Nanobody variants against a ribosome hibernation promoting factor

The site on this target, a ribosome hibernation promoting factor from Verrucomicrobiota, poses a problem of mixed chemistry. A helix carrying small, polar, aromatic and acidic residues lies beside a strand and a loop. A binder has to cover the nonpolar patches while leaving the polar groups with partners or with access to water.

Target sequence: MQIHISPRHVKLTAAIHSYAADKIGHLEHFDSDIIGAHIAIWHDEGKAKHAFVIKVHLALPGPDLHAEDRGHDLYQAIDLVTEKLAEQLRHRKSKLTRGNREASRKEKEKRQTAELSDEVAA

Starting binder, a nanobody (VHH) of 117 residues: QLQLVESGGGLVQAGGSLRLSCTASGSTKGMGWFRQGPGKEREFVAVIMLTYSSTYYVDSVKGRFTISRDNAKNTLYLQMNSLKSEDTAVYYCAAISPSGSYDFDYWGKGTRVTVSS

Here is the predicted structure of the unmutated complex.
């Protein structure tokens, strides 16, 4: 997948950038259909605790996935948001398994008509 | 042991362009460029992650520098355009360990870039 990281008023180290890319990239193990990720990282000024915020948008063939979390440092925020996305990907995969015989054909047709469906009827 | 060899440094006029190269002797999760100007601490310039496609630049070079990789030659590039005197530095190629750490554990000897006004 392709990963884009946008820091907002926060200085990233190369190590934090590399950690975020690798951790979010490993989400491909839950779903190989992930096209890419957009990651926004900022410091919530005025917060004394858990001031580091991360928001992730996963692009997929169908409904995209989003998650946001925060931590006392960026490593913690990245770990927490990754777990949220892994949970969403597991639930998405469970629904696709129920209708997978028709999933790719019907999902493409529904996206062309701008229709969103959690299940594809067999 | 991963070995990194930089090349392409030199003297260039402000507004000019230069391409740095770095050949790696083995695989890595990511590679990057750092630089150290006269009397300054070493600073991050750019990184490219190789397992999952991702690039990141320090703000001062964004839009002027491009990091890329030639997989066939196992070679990292830094294309530097619109060079300024502030870009004068020794440029270091660096690589992330394939295991455990997300720090840059492997370093080249550096290549000198001088931008004249």
């Amino acid at each position: 997948m392709q990963i884009h990281i946008s820091p907002r008023h926060v200085k990233l180290t190369a190590a934090i950038h590399s950690y975020a890319a690798d951790k979010i990239g490993h989400l491909e193990h839950f779903d190989s259909d992930i096209i890419g990720a957009h990651i926004a990282i900022w410091h919530d000024e005025g917060k004394a605790k858990h001031a580091f915020v991360i928001k992730v948008h996963l692009a997929l063939p169908g409904p995209d996935l989003h998650a946001e979390d925060r931590g006392h440092d960026l490593y913690q925020a990245i770990d927490l948001v990754t777990e949220k996305l892994a949970e969403q990907l597991r639930h998405r995969k469970s629904k696709l398994t129920r209708g997978n015989r028709e999933a790719s054909r019907k999902e493409k047709e529904k996206r062309q008509t701008a229709e969103l469906s959690d299940e594809v009827a067999a | 042991q991963l070995q990194l060899v930089e090349s392409g440094g030199g003297l260039v006029q402000a507004g000019g362009s230069l391409r740095l190269s770095c050949t790696a002797s083995g695989s890595t999760k990511g590679m990057g460029w750092f630089r150290q100007g006269p009397g300054k601490e070493r600073e991050f310039v750019a990184v490219i992650m190789l397992t999952y496609s991702s690039t990141y630049y320090v703000d001062s070079v964004k839009g002027r520098f491009t990091i890329s990789r030639d997989n066939a030659k196992n070679t990292l590039y830094l294309q530097m355009n619109s060079l300024k005197s502030e870009d004068t530095a020794v440029y270091y190629c660096a690589a992330i360990s394939p295991s455990g750490s997300y720090d840059f554990d492997y370093w080249g000897k550096g290549t000198r870039v001088t931008v004249s006004s």

All structures and binding outcomes here are computed rather than measured. Numbering runs sequentially along each chain and follows no antibody scheme. Every mutation is in the binder, and target residues are always marked as such. Each trial alters the baseline, meaning the best design so far, and is compared with it.

1. With p.Tyr56Asn, is the binder predicted to become less sticky toward the target? Prediction: Yes, far less sticky. In the starting design, Tyr56 rests against target Pro7, Leu12 and His17. Asparagine is shorter and more polar, and it probably cannot cover this largely nonpolar patch as the ring does. The variant has no reliable modelled placement, so its contacts are unknown. The starting design remains the baseline.

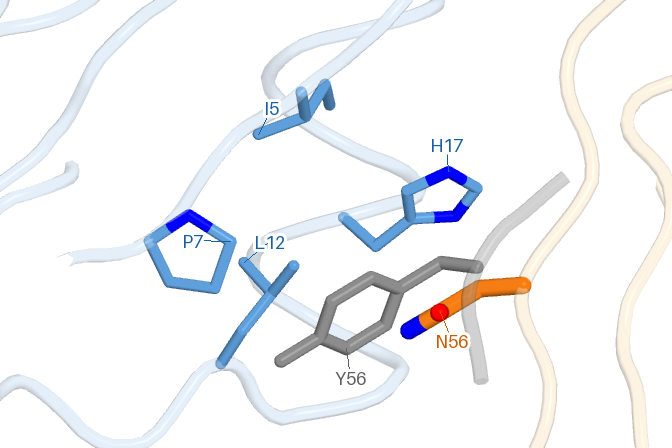
The p.Tyr56Asn site, with the old side chain in gray, the new one in orange, and target Ile5, Pro7, Leu12 and His17 in blue. Each close-up shows one of several predicted models, with close polar atoms joined by dashes; the text counts only contacts that most of the models share.

2. True or false: with p.Ser54Asp, the binder is no longer expected to bind as well as the baseline. Prediction: True, it binds much less well. Ser54 touches target Ile3 and forms hydrogen bonds with that residue's backbone and with target His17. Aspartate brings extra bulk and a negative charge, which may be costly so close to the target strand. No dependable complex emerges, and serine stays.

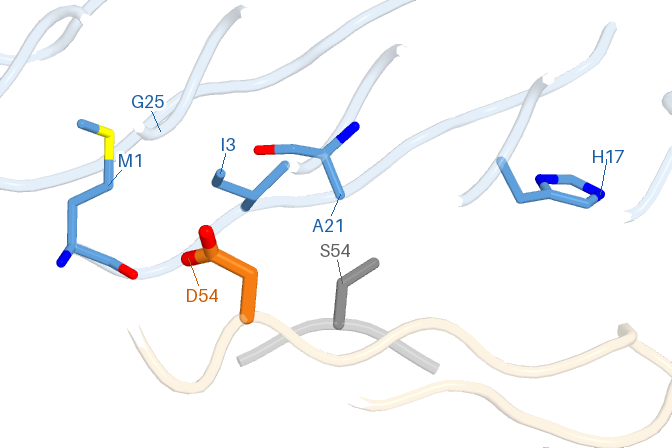
The p.Ser54Asp site with target Met1, Ile3, His17, Ala21 and Gly25.

3. Does the modelled binder bind the target better with p.Ile96Leu? Prediction: Yes, better. Both isoleucine and leucine only graze target Ser18, so the contacts do not explain the gain. Leucine branches farther from the backbone and may simply fit its surroundings more easily. Leu96 joins the baseline.

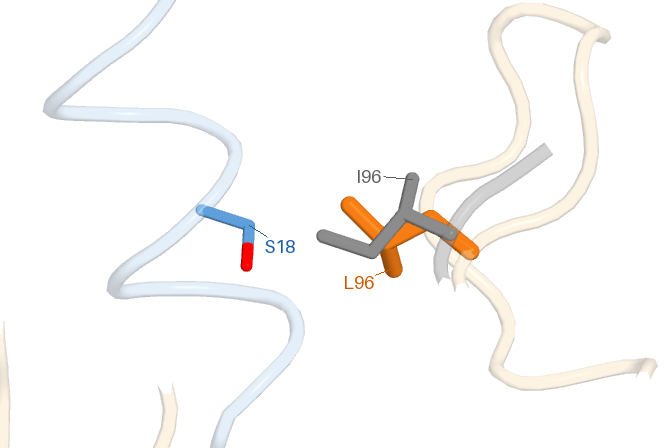
The p.Ile96Leu site beside target Ser18.

4. With Leu96 now in place, is p.Tyr56Asn predicted to make the binder stick better? Prediction: No, it makes binding far worse. In this baseline, Tyr56 still lies against target Pro7, Leu12 and His17, and it also hydrogen-bonds to the backbone of target Leu12. The asparagine variant again cannot be placed with confidence. The same result in both backgrounds suggests that the reach and surface of the ring matter, and Tyr56 is kept.

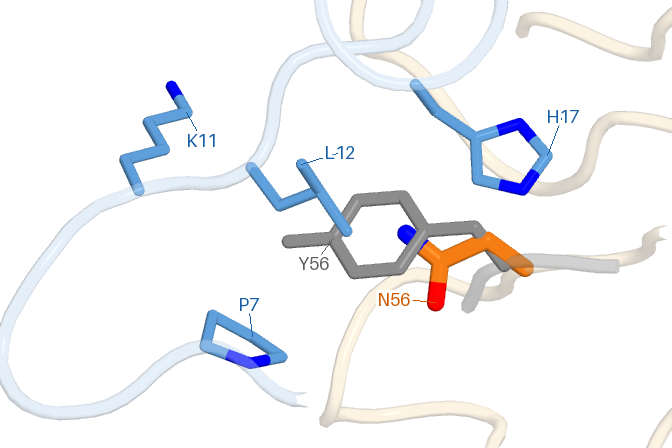
The p.Tyr56Asn site with target Pro7, Lys11, Leu12 and His17.

5. Is p.Phe104Tyr expected to increase the affinity of the binder for the target? Prediction: Yes, an increase is expected. Phe104 sits against target Ala14. Tyrosine preserves that contact and adds a hydrogen bond to target Ser18, a plausible benefit of its extra hydroxyl. Elsewhere, binder Phe34 now meets target Ala14 and binder Leu96 settles against target Ser18, so closer packing may contribute too. Tyr104 is carried forward with Leu96.

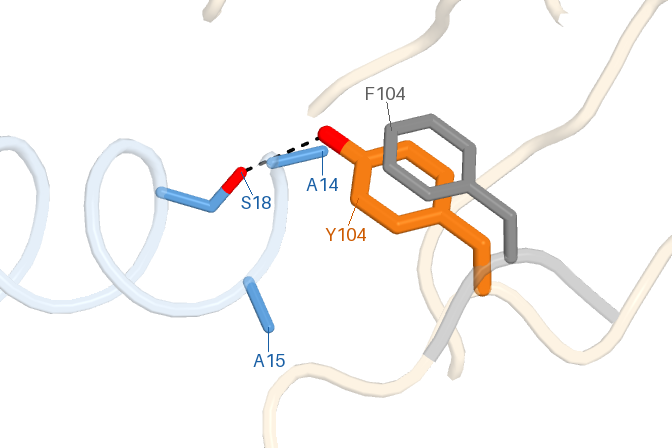
The p.Phe104Tyr site with target Ala14, Ala15 and Ser18.

6. Would p.Tyr102Asn strengthen the binder's predicted grip on the target? Prediction: No, it weakens the grip greatly. Tyr102 lies along target Ser18, Tyr19 and Asp22 and hydrogen-bonds to that aspartate. Asparagine can also donate hydrogen bonds, but it is probably too short to span this stretch of helix. The variant's position on the target is uncertain, and the baseline stands.

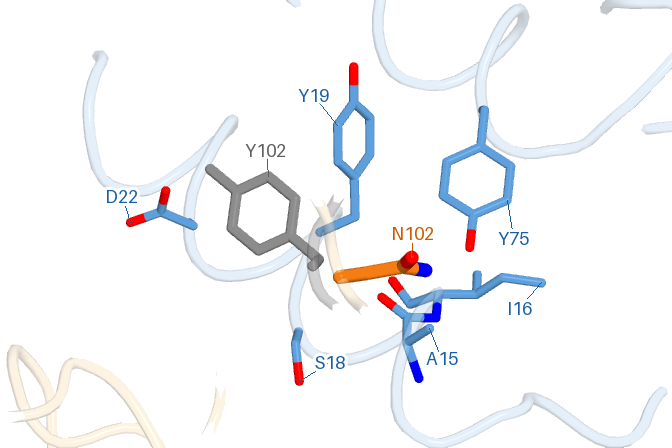
The p.Tyr102Asn variant laid onto the earlier design's pose, with target residues including Ser18, Tyr19 and Asp22.

7. With the p.Ser54Trp variant, does the modelled binder become less sticky toward the target? Prediction: Yes, much less sticky. Serine fits closely between target Ile3 and His17, hydrogen-bonding to both. The large indole of tryptophan probably cannot occupy the same space or reproduce those bonds, although there is no trustworthy structure of the variant to confirm a clash. The mutation is dropped.

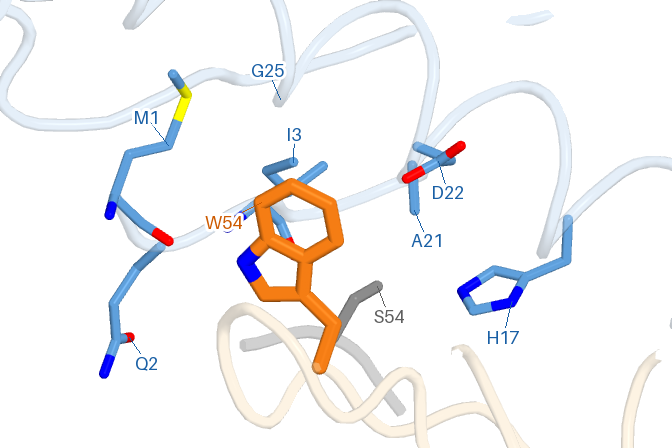
The p.Ser54Trp variant overlaid on the earlier design's pose, with target residues including Ile3, His17 and Ala21.

8. True or false: with p.Tyr102Leu, predicted binding falls short of the baseline's. Prediction: True, by a wide margin. Leucine is nonpolar, but it lacks both the flat ring that covers target Ser18 and Tyr19 and the hydroxyl that can bond to target Asp22. It yields no convincing bound arrangement. Together with the asparagine result, this suggests that the position needs packing and hydrogen bonding in one long side chain. Tyr102 stays.

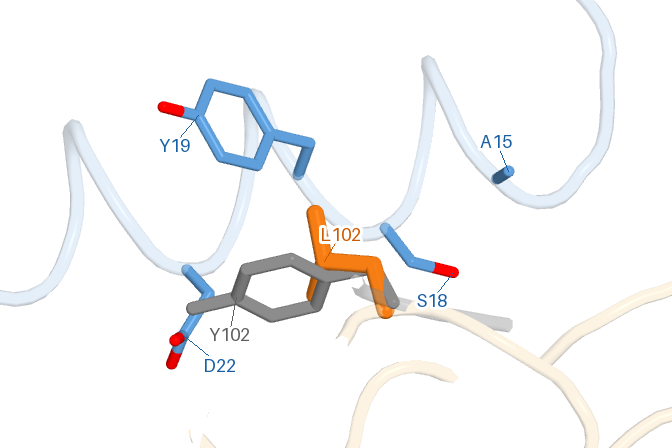
The p.Tyr102Leu variant laid onto the earlier design's pose, with target Ala15, Ser18, Tyr19 and Asp22.

9. Is the binder computed to bind the target better with p.Ser54Arg? Prediction: No, far worse. A long, positively charged side chain replaces the compact serine that bonds to target Ile3 and His17, and the complex can no longer be modelled reliably. Since aspartate and tryptophan also fare badly, crowding or lost hydrogen bonds seem likelier causes than the sign of the charge. The baseline is unchanged.

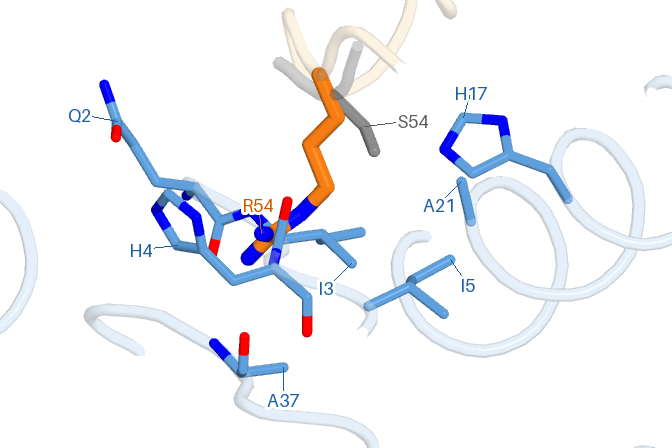
The p.Ser54Arg variant overlaid on the earlier design's pose, with target residues including Ile3, His4, Ile5 and His17.

10. In your view, is p.Ser54Pro expected to make the binder stick better to the target? Prediction: No, binding stays roughly where it is. Proline gives up serine's hydrogen bonds and instead touches target Ala21 and Gly25 as the binder shifts. Binder Lys29 loses its salt bridge to target Asp22, Phe44 replaces Val47 against target His17, Met49 trades target Ser18 for target Asp22, and Thr51 reaches target His26. The new contacts may offset the lost ones. With no clear gain, the baseline keeps Ser54.

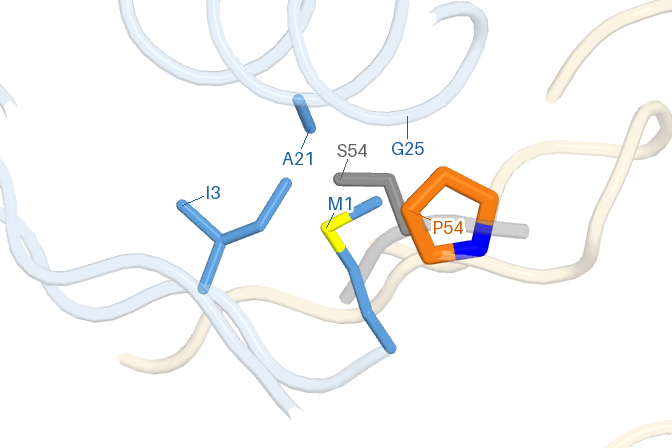
The p.Ser54Pro site, with the old binder laid onto the new pose beside target Met1, Ile3, Ala21 and Gly25.

11. Is p.Met49Thr expected to raise the binder's affinity for the target? Prediction: No; a large decrease is expected. The flexible, nonpolar chain of Met49 lies over target Ser18 and Ala21. Small residues on a helix leave room for a partner to fill, and the shorter, branched threonine probably cannot reach into it. The variant's contacts remain unresolved, and Met49 is retained.

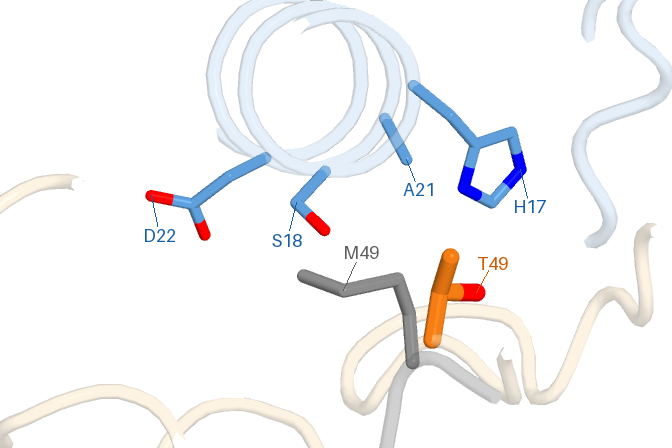
The p.Met49Thr variant laid onto the earlier design's pose, with target His17, Ser18, Ala21 and Asp22.

12. Would p.Tyr52Pro strengthen how the modelled binder grips the target? Prediction: No, it weakens the grip. Tyr52 spans strand and helix, touching target Ile3, Asp22, Gly25 and Glu28. Proline keeps target Ile3 and Gly25 and picks up target Ala21, but it no longer reaches the acidic residues. Its smaller surface or its constrained backbone may account for the decline. Tyr52 remains in the baseline.

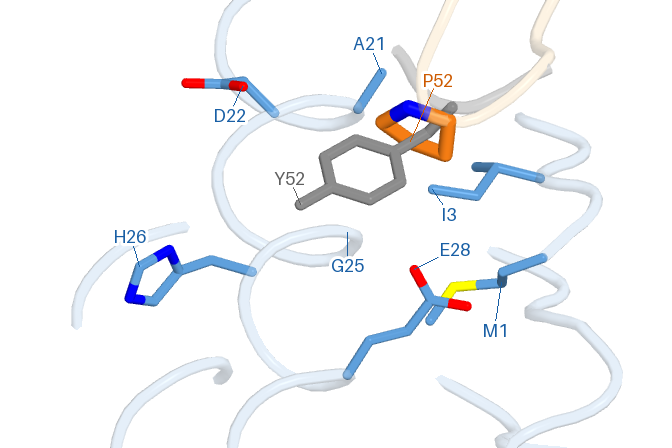
The p.Tyr52Pro site with target residues including Ile3, Ala21, Asp22, Gly25 and Glu28.

13. With p.Ser54Gln, is the binder expected to become less sticky toward the target? Prediction: Yes, less sticky. Glutamine touches target Ile3 and Gly25 but makes neither of serine's hydrogen bonds. The binder shifts, with Phe44, Val47 and Met49 changing contacts as they do with proline, and the salt bridge from Lys29 to target Asp22 breaks. A new backbone hydrogen bond between binder Thr55 and target Met1 apparently does not make up the difference. Serine is kept.

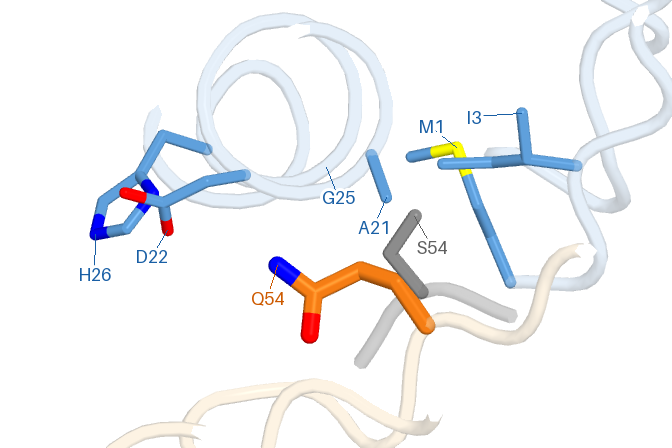
The p.Ser54Gln site, with the old binder laid onto the new pose beside target residues including Met1, Ile3, Asp22 and Gly25.

14. True or false: with p.Leu96Val, the binder is no longer predicted to bind as well as the baseline. Prediction: True, it binds far less well. Leu96 rests against target Ser18, which the shorter valine only brushes. The binder shifts, parting Lys29 from target Asp22, Val47 from target His17 and Tyr52 from target Ile3. Binder Phe44, Met49 and Tyr52 gain contacts with target His17, Asp22 and His29, respectively, but these seem not to compensate. Leucine may help seat the wider interface, and it stays.

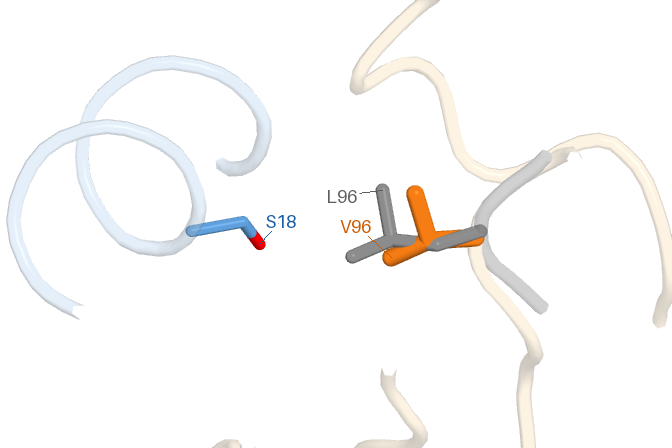
The p.Leu96Val site beside target Ser18.

15. Does the modelled binder bind the target better with p.Thr51Arg? Prediction: Yes, far better. Thr51 has no consistent contact with the target, whereas the long, positively charged arginine forms a salt bridge with target Glu28. Its neighbors adjust: Tyr52 takes over from Ser53 the backbone hydrogen bond to target Ile3 and exchanges target Asp22 for target Ala21. Binder Phe34 also leaves target Ala14. The new charge pair is the likeliest source of the gain, though the rearrangement may help. Arg51 enters the baseline.

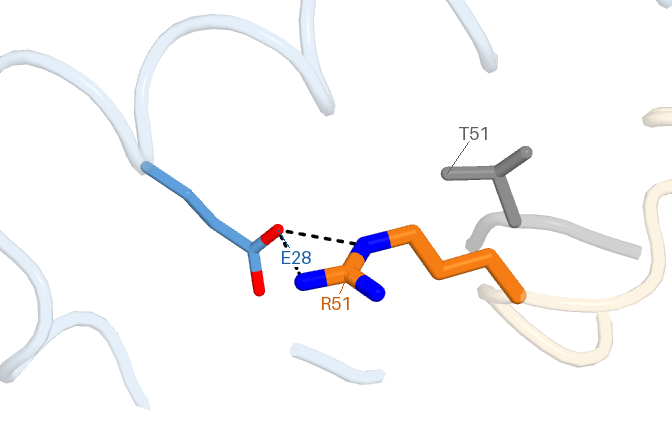
The p.Thr51Arg site beside target Glu28.

16. Would you expect p.Leu96His to make the binder stick better to the target? Prediction: No, it makes binding much worse. Histidine keeps leucine's contact with target Ser18 and adds a hydrogen bond to it, while binder Tyr102 gains a contact with target Ala15. These contacts do not explain the loss. One possibility is that burying a rigid, polar ring costs more than the new bond returns. Leu96 is retained.

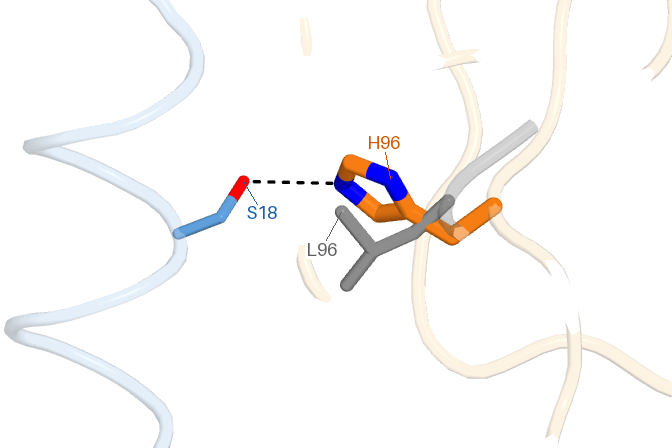
The p.Leu96His site beside target Ser18.

The best design overall is p.Thr51Arg/p.Ile96Leu/p.Phe104Tyr. It is predicted to bind far better than the starting design, and its interface is modelled with confidence.

Final sequence: QLQLVESGGGLVQAGGSLRLSCTASGSTKGMGWFRQGPGKEREFVAVIMLRYSSTYYVDSVKGRFTISRDNAKNTLYLQMNSLKSEDTAVYYCAALSPSGSYDYDYWGKGTRVTVSS

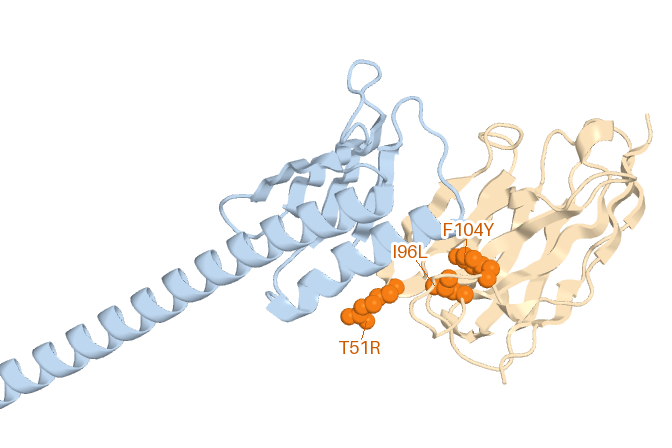
The whole final complex, with the target in pale blue, the binder in pale orange and the side chains of p.Thr51Arg/p.Ile96Leu/p.Phe104Tyr as orange spheres.

Against this target, the predictions favor tyrosines that both pack and hydrogen-bond: Tyr56 at target Pro7, Leu12 and His17, Tyr102 along target Ser18, Tyr19 and Asp22, and Tyr104 at target Ala14 and Ser18. Tyr52 links the target's helix and strand, bonding through its backbone to target Ile3. Around target Ser18, the predictions favor nonpolar side chains with enough reach, namely Met49 and Leu96. Between target Ile3 and His17 they favor the compact Ser54, with proline doing about as well in a shifted arrangement.

They also favor positive charge facing the acidic part of the helix, where Arg51 pairs with target Glu28. Lys29 pairs similarly with target Asp22, and binder Phe44 and Val47 cover target Ala14 and His17, although no trial tests these binder positions.

The predictions argue against replacing the interface tyrosines with smaller residues, shortening Met49, placing charged or larger side chains at position 54, and using valine or histidine at position 96. As that histidine shows, an added hydrogen bond does not by itself mean better predicted binding.